Researcher: The target is a PilZ domain-containing protein from Succinivibrionaceae: MSGNKERRTFIRVELPIECRVILKGSVYDAKCLDLSATGMSLLLKNGSLAVGDSIQVISDDADDMPHIDAQAKVVRVIDPRSCKYGIKFEE

The starting antibody Fv, with heavy (HC) and light (LC) chains each numbered sequentially: VH: EVQLVESGGGLVQPGGSLRLSCAASGFTFSRYQMTWVRQAPGKGLEWIGYINSIGSITYYASWAKSRSTISRDTSKNTVYLQMGSLRAEDMAVYYCARGNYGFFTYMAAWGQGTTVTVSS VL: AIRMTQSPSSFSASTGDRVTITCQASESTYYPPSWYQQKPGKAPKLLIYYTDELGSGVPSRFSGSGSGTDFTLTISSLQPEDFATYYCAQGYRSRNPYLVFGGGTKVEIK

Modeller: All structures and outcomes here come from computational predictions of the interface, not from measurements.

Researcher: What's the verdict on HC Ser53 to Ala with HC Ile57 to Thr?

Modeller: Unfavourable, with weaker predicted binding. In CDR-H2, Ser53 hydrogen-bonds to target Gln56 and Asp69, while Ile57 rests against target Asp61 and His67. Alanine lacks the hydroxyl and threonine is less hydrophobic, but the mutant cannot be placed reliably, so the cause is uncertain.

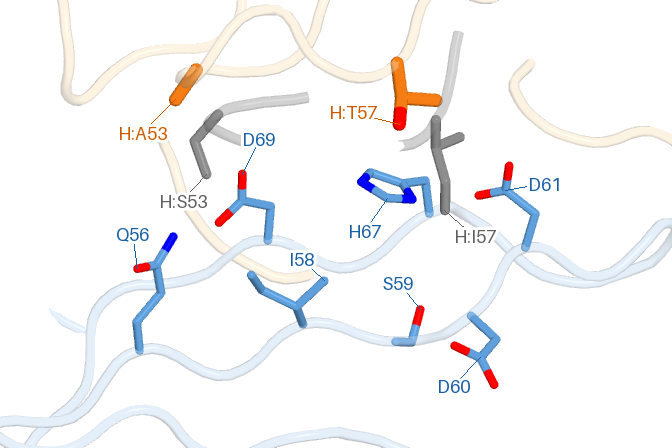
HC Ser53 to Ala and Ile57 to Thr near target Gln56, His67 and Asp69, with old side chains gray, new ones orange and target residues blue. In every panel, a dashed line is a polar contact in that particular model; the description keeps to bonds found in a majority of the models.

Researcher: After HC Tyr59 to Gln and HC Phe103 to Thr, does binding go down?

Modeller: Yes, it is predicted to. Tyr59 in CDR-H2 contacts target Asp61 and His67, and Phe103 in CDR-H3 covers target Phe10, Leu35, Ser36 and Pro66. Losing both rings may cost packing, though the mutant's position is too uncertain to tell.

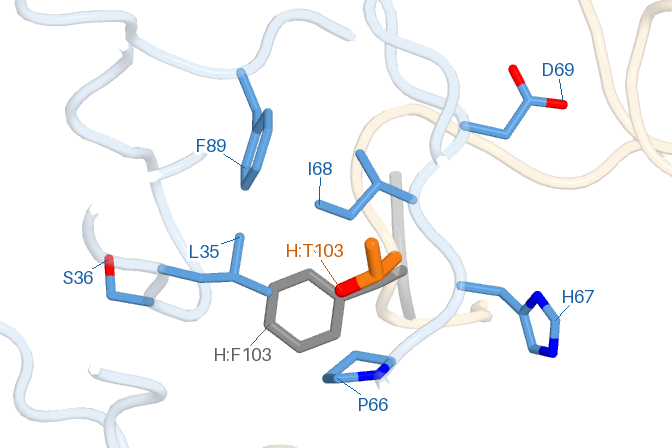
HC Phe103 to Thr near target Leu35, Ser36 and Pro66.

Researcher: Does binding survive HC Ser56 to Arg with LC Tyr30 to Val intact?

Modeller: No, it weakens in the prediction. Ser56 in CDR-H2 has no consistent contact, while Tyr30 in CDR-L1 lies against target Ile11. No dependable complex emerges to explain the loss, and the starting design remains the baseline.

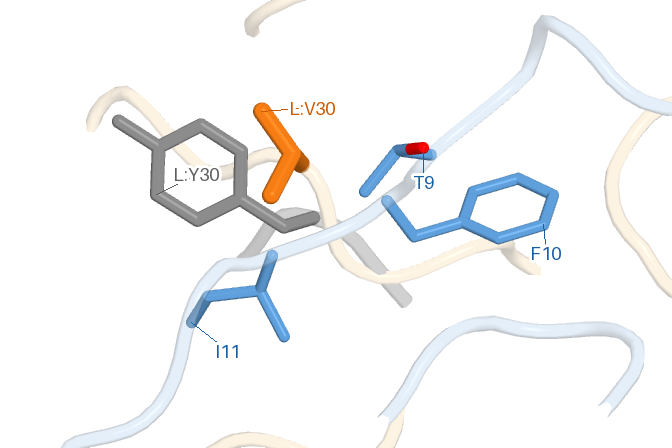
LC Tyr30 to Val near target Phe10 and Ile11.

Researcher: Which way does affinity move with HC Tyr32 to Arg and HC Phe103 to Ile?

Modeller: Upward, as modelled, making this the baseline. In CDR-H1, Tyr32 has no regular partner, whereas arginine hydrogen-bonds to the backbone of target Glu91. Ile103 keeps only target Leu35 of the ring's contacts. A positive charge plausibly suits the acidic C-terminus, but the mutations' effects can't be separated.

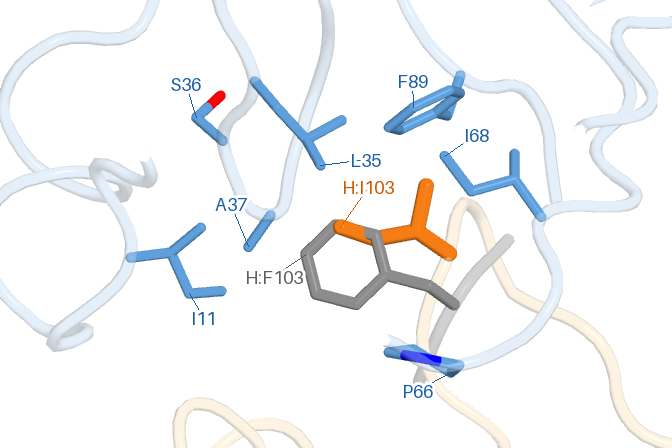
HC Phe103 to Ile near target Leu35, Ala37 and Pro66.

Researcher: True or false: LC Tyr50 to Phe with LC Tyr98 to Asp boosts affinity.

Modeller: True, predicted affinity rises, and both join the baseline. In CDR-L2, Tyr50 packs only against target Ala37, while phenylalanine also reaches Ile11, Leu35 and Ser36. Shedding the hydroxyl may let the ring settle into this largely nonpolar patch. In CDR-L3, Tyr98 grazes target His67, and aspartate has no lasting contact.

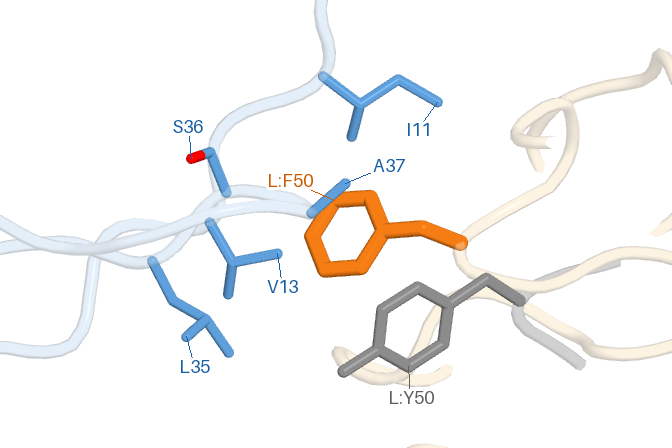
LC Tyr50 to Phe near target Ile11, Leu35, Ser36 and Ala37.

Researcher: What's the verdict on HC Ile103 to Phe with LC Phe50 to Tyr?

Modeller: Strongly unfavourable, with much weaker computed binding. Either residue at HC 103 now only brushes target His67. Tyr50 retreats to target Ala37, and LC Tyr30 and Pro32 lose target Val13, suggesting the hydrophobic patch is less well covered.

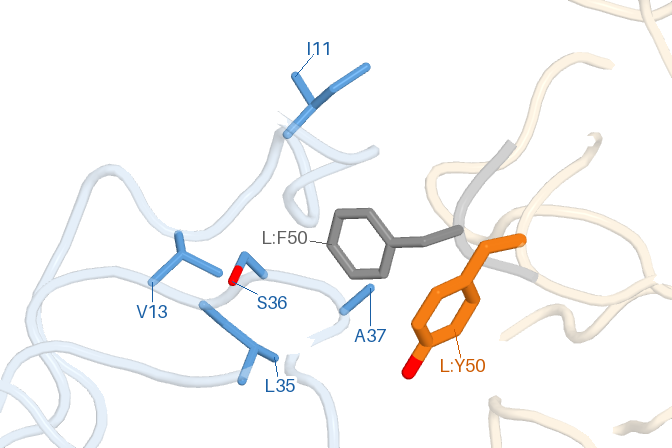
LC Phe50 to Tyr near target Ile11, Leu35 and Ala37.

Researcher: Does binding drop after HC Ile103 to Phe with LC Arg93 to Gly?

Modeller: Yes, the prediction drops. Phe103 gains target Leu35 and Pro66, but HC Arg32 loses its bond to target Glu91. In CDR-L3, Arg93 skims target Asp64 and Met65, and glycine only Asp64. Removing a positive charge beside this acidic loop may contribute.

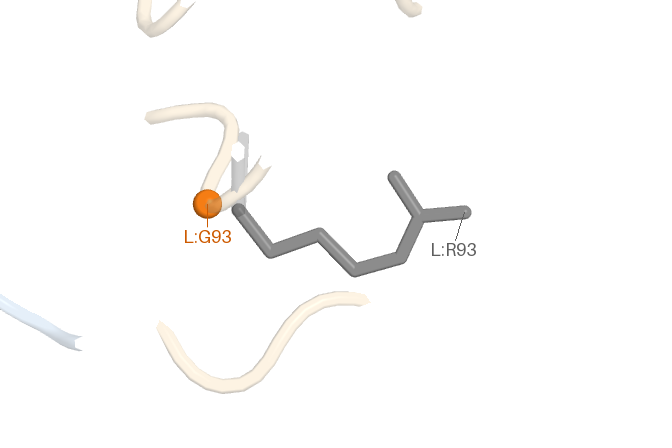
LC Arg93 to Gly, with no target residue close enough to draw.

Researcher: Does binding come through HC Tyr59 to Pro with LC Tyr31 to Leu intact?

Modeller: Yes, it is predicted to stay about level, and the baseline stands. Pro59 loses the hydrogen bond to target Asp61 but still packs against His67. In CDR-L1, Leu31 meets target Pro66 as tyrosine does. Preserving those packing contacts may be enough.

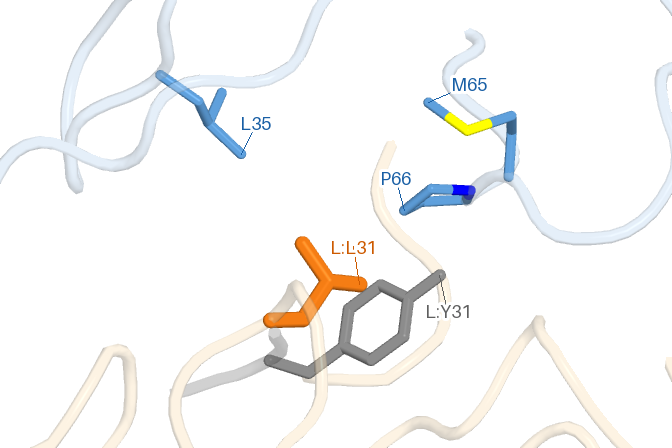
LC Tyr31 to Leu near target Met65 and Pro66.

Researcher: Where does affinity go with HC Asn100 to Gln and LC Phe50 to Tyr?

Modeller: Downward, by prediction. In CDR-H3, the longer glutamine turns a glancing contact with target Glu91 into a hydrogen bond, though HC Arg32 loses its own. Tyr50 bonds to the backbone of target Ser36 but gives up Ile11 and Leu35. The new polar contacts apparently don't repay the losses.

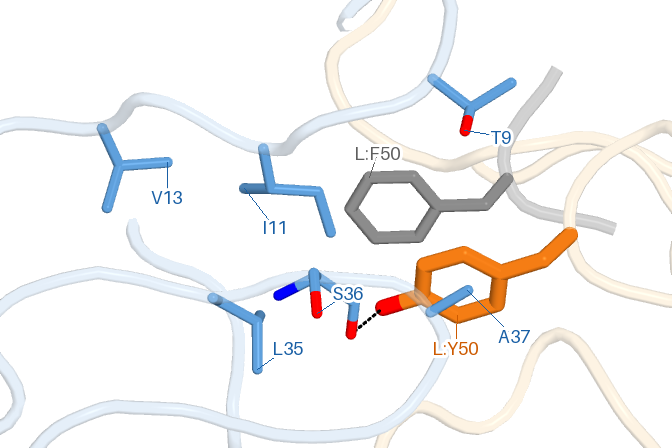
LC Phe50 to Tyr near target Ile11, Leu35 and Ser36.

Researcher: True or false: HC Tyr101 to Asn raises affinity.

Modeller: True, computed affinity goes up, and this becomes the baseline. In CDR-H3, the tyrosine only grazes target Ala37 and Phe89 by now. Asparagine nestles against target Ala70 and Gln71 and hydrogen-bonds to the backbones of Gln71 and Glu90. A small amide seems well matched to these exposed backbone groups.

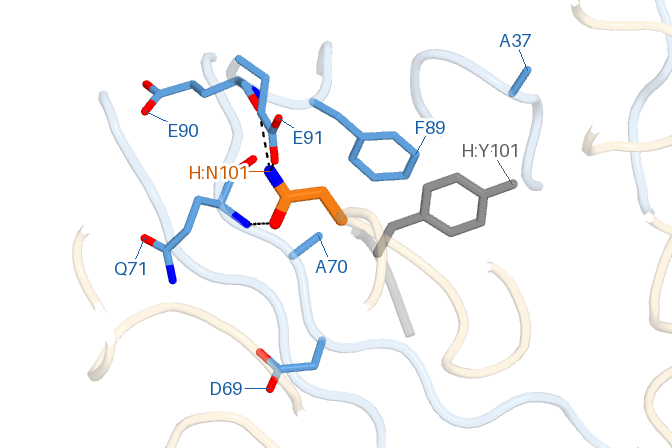
HC Tyr101 to Asn near target Ala70, Gln71 and Glu90.

Researcher: What's the verdict on LC Tyr30 to Arg with LC Phe50 to Tyr?

Modeller: Unfavourable, with weaker modelled binding. The binder shifts, and Arg30 trades packing on target Val13, Met65 and Pro66 for a place near target Arg12, where like charges may repel. Tyr50 keeps only Ala37 of the target's hydrophobic patch.

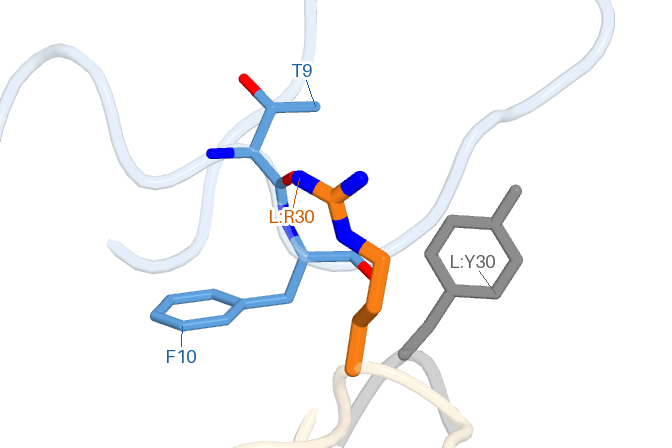
LC Tyr30 to Arg near target Thr9 and Phe10, with the old binder laid onto the new pose.

Researcher: After HC Gly102 to Val and LC Arg93 to Tyr, is binding lower?

Modeller: Yes, far lower in the prediction. Gly102 in CDR-H3 pairs backbone to backbone with target Asp69, whereas valine leans on His67 as the binder moves. In this baseline, Arg93 forms a salt bridge with target Asp61 and hydrogen bonds along that loop's backbone. Tyrosine merely packs against the loop. Either loss could be responsible.

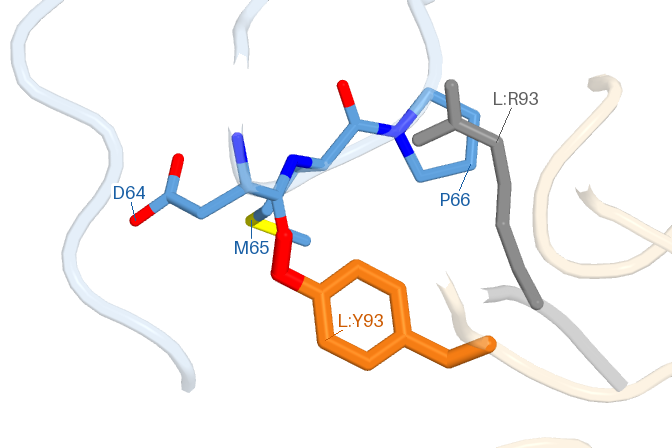
LC Arg93 to Tyr near target Asp64, Met65 and Pro66, with the old binder laid onto the new pose.

Researcher: Does binding survive HC Asn52 to Arg intact?

Modeller: No, it is expected to weaken. Asn52 in CDR-H2 makes only faint contacts, while arginine bonds to target Ser59, the Ile68 backbone and Asp61. However, LC Arg93 loses its salt bridge to Asp61, and HC Ile57 leaves target His67. The long side chain seems to displace useful neighbours.

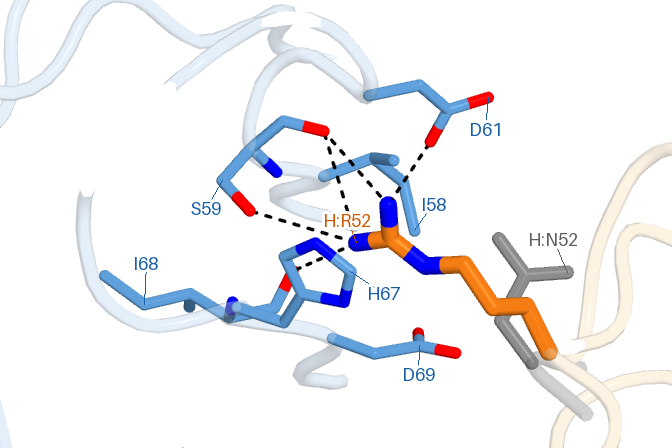
HC Asn52 to Arg near target Ser59, Asp61 and Ile68.

Researcher: Which direction does affinity take with HC Gln33 to Arg and LC Tyr30 to Arg?

Modeller: Downward, as computed. In CDR-H1, Gln33 scarcely reaches target Asp69, while arginine bonds to the backbones of target His67 and Asp69. But Arg30 abandons tyrosine's hydrophobic contacts and only brushes target Glu14, and HC Tyr59 loses target Asp61. These losses probably outweigh the gains.

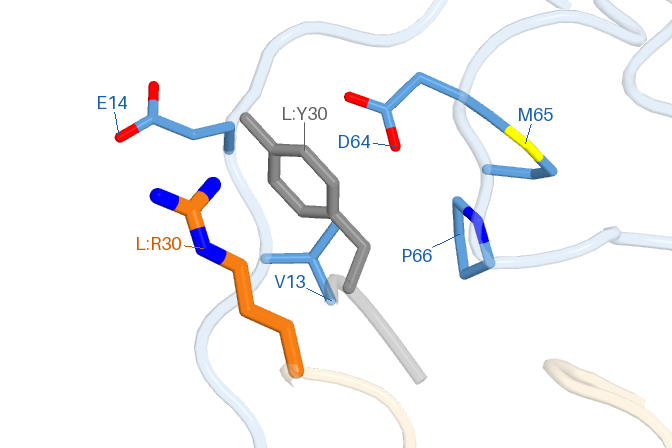
LC Tyr30 to Arg near target Val13, Glu14 and Pro66.

Researcher: True or false: HC Asn101 to Phe improves affinity.

Modeller: False; predicted affinity falls. The ring packs against target Phe89 and Glu91 but cannot replace the amide's hydrogen bonds. As with tyrosine, aromatic bulk appears less useful here than a compact polar group.

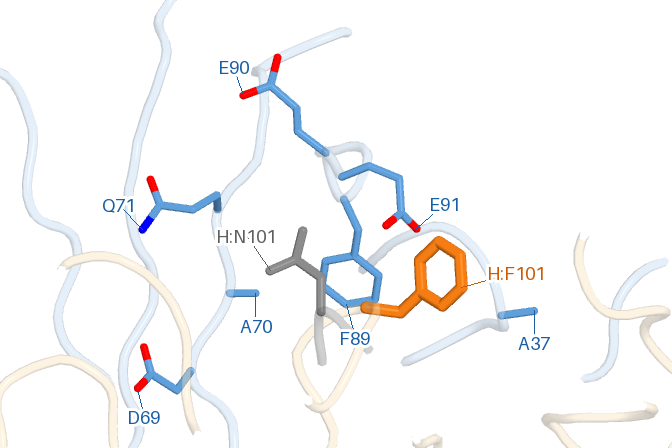
HC Asn101 to Phe near target Gln71, Phe89 and Glu91.

Researcher: What's the verdict on HC Tyr59 to Asn?

Modeller: Unfavourable, with weaker predicted binding. Asparagine hardly reaches target Asp61 and loses His67. Since the proline mutant keeps His67 and holds level, that packing may matter more than tyrosine's hydrogen bond.

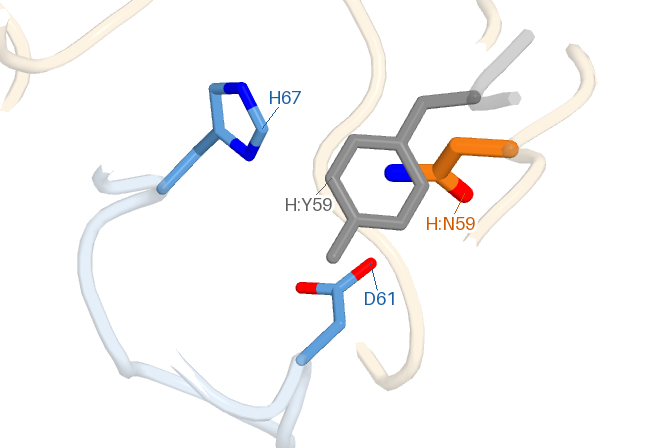
HC Tyr59 to Asn near target Asp61 and His67.

Researcher: Does binding decline after LC Arg93 to Gly alone?

Modeller: Yes, it declines in the model. The salt bridge and hydrogen bonds to the target's acidic loop vanish, leaving a slight touch on Met65. LC Arg95 gains a salt bridge to target Asp63, apparently too little to compensate.

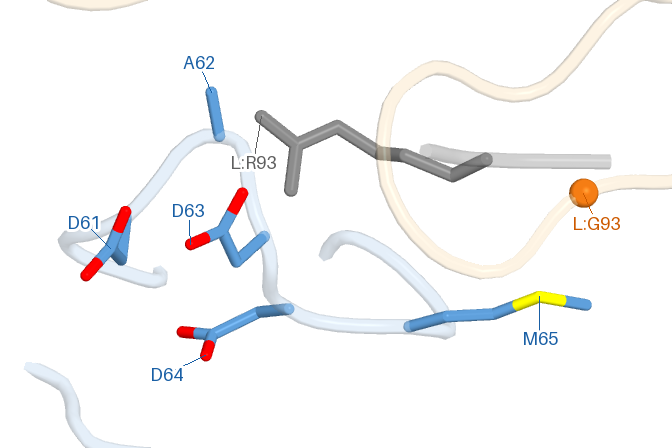
LC Arg93 to Gly near target Asp61, Asp64 and Met65.

Researcher: Does binding withstand HC Asn52 to Arg with LC Ser94 to Lys?

Modeller: No, predicted binding weakens. Arg52 again pairs with target Asp61, while HC Tyr50 and Ile57 lose target His67 and HC Ser53 loses target Gln56, suggesting crowding. In CDR-L3, Lys94 stays at the fringe of target Asp63 and Asp64, just as serine does.

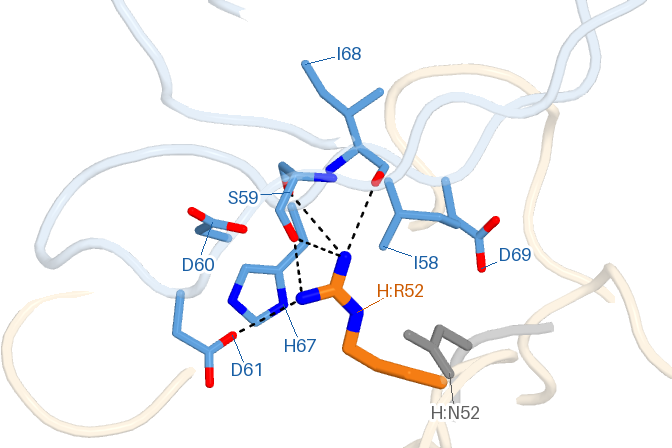
HC Asn52 to Arg near target Ser59, Asp61 and His67.

Researcher: Which design is best overall?

Modeller: The baseline carrying HC Tyr32 to Arg, Tyr101 to Asn and Phe103 to Ile, plus LC Tyr50 to Phe and Tyr98 to Asp. It is predicted to bind far better than the start, with moderate confidence in the interface: VH: EVQLVESGGGLVQPGGSLRLSCAASGFTFSRRQMTWVRQAPGKGLEWIGYINSIGSITYYASWAKSRSTISRDTSKNTVYLQMGSLRAEDMAVYYCARGNNGIFTYMAAWGQGTTVTVSS VL: AIRMTQSPSSFSASTGDRVTITCQASESTYYPPSWYQQKPGKAPKLLIYFTDELGSGVPSRFSGSGSGTDFTLTISSLQPEDFATYYCAQGYRSRNPDLVFGGGTKVEIK

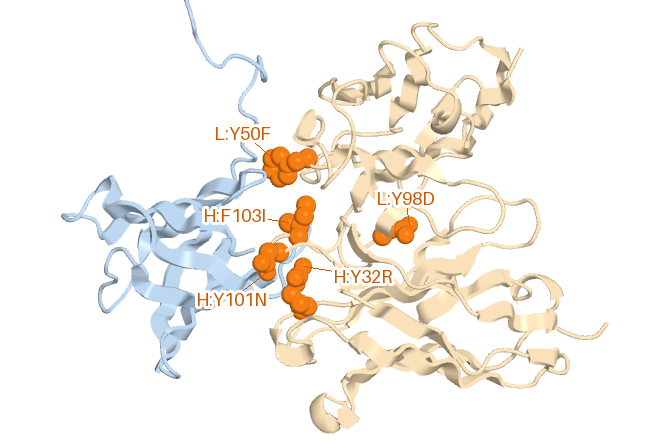
The final complex, with the target pale blue, the binder pale orange and changed side chains as orange spheres.

Researcher: What does this target want from a binder?

Modeller: The predictions favour nonpolar rings over the target's hydrophobic surface: LC Phe50 against Ile11, Val13, Leu35 and Ala37, and LC Tyr30 against Val13, Met65 and Pro66. They favour well-placed arginines at acidic sites, with LC Arg93 at target Asp61 and, less certainly, HC Arg32, which ends up salt-bridged to target Glu91.

Around target Asp69 to Gln71, they prefer small hydrogen-bonding residues, namely HC Ser53, Asn101 and Gly102, though only Asn101 is isolated by single mutations. Target His67 appears to need packing from HC Ile57 and Tyr59.

They discourage aromatics at HC 101, arginine at HC 52 and, judging from paired mutations, tyrosine at LC 50 or arginine at LC 30. A new bond seems to offer little when it displaces existing contacts.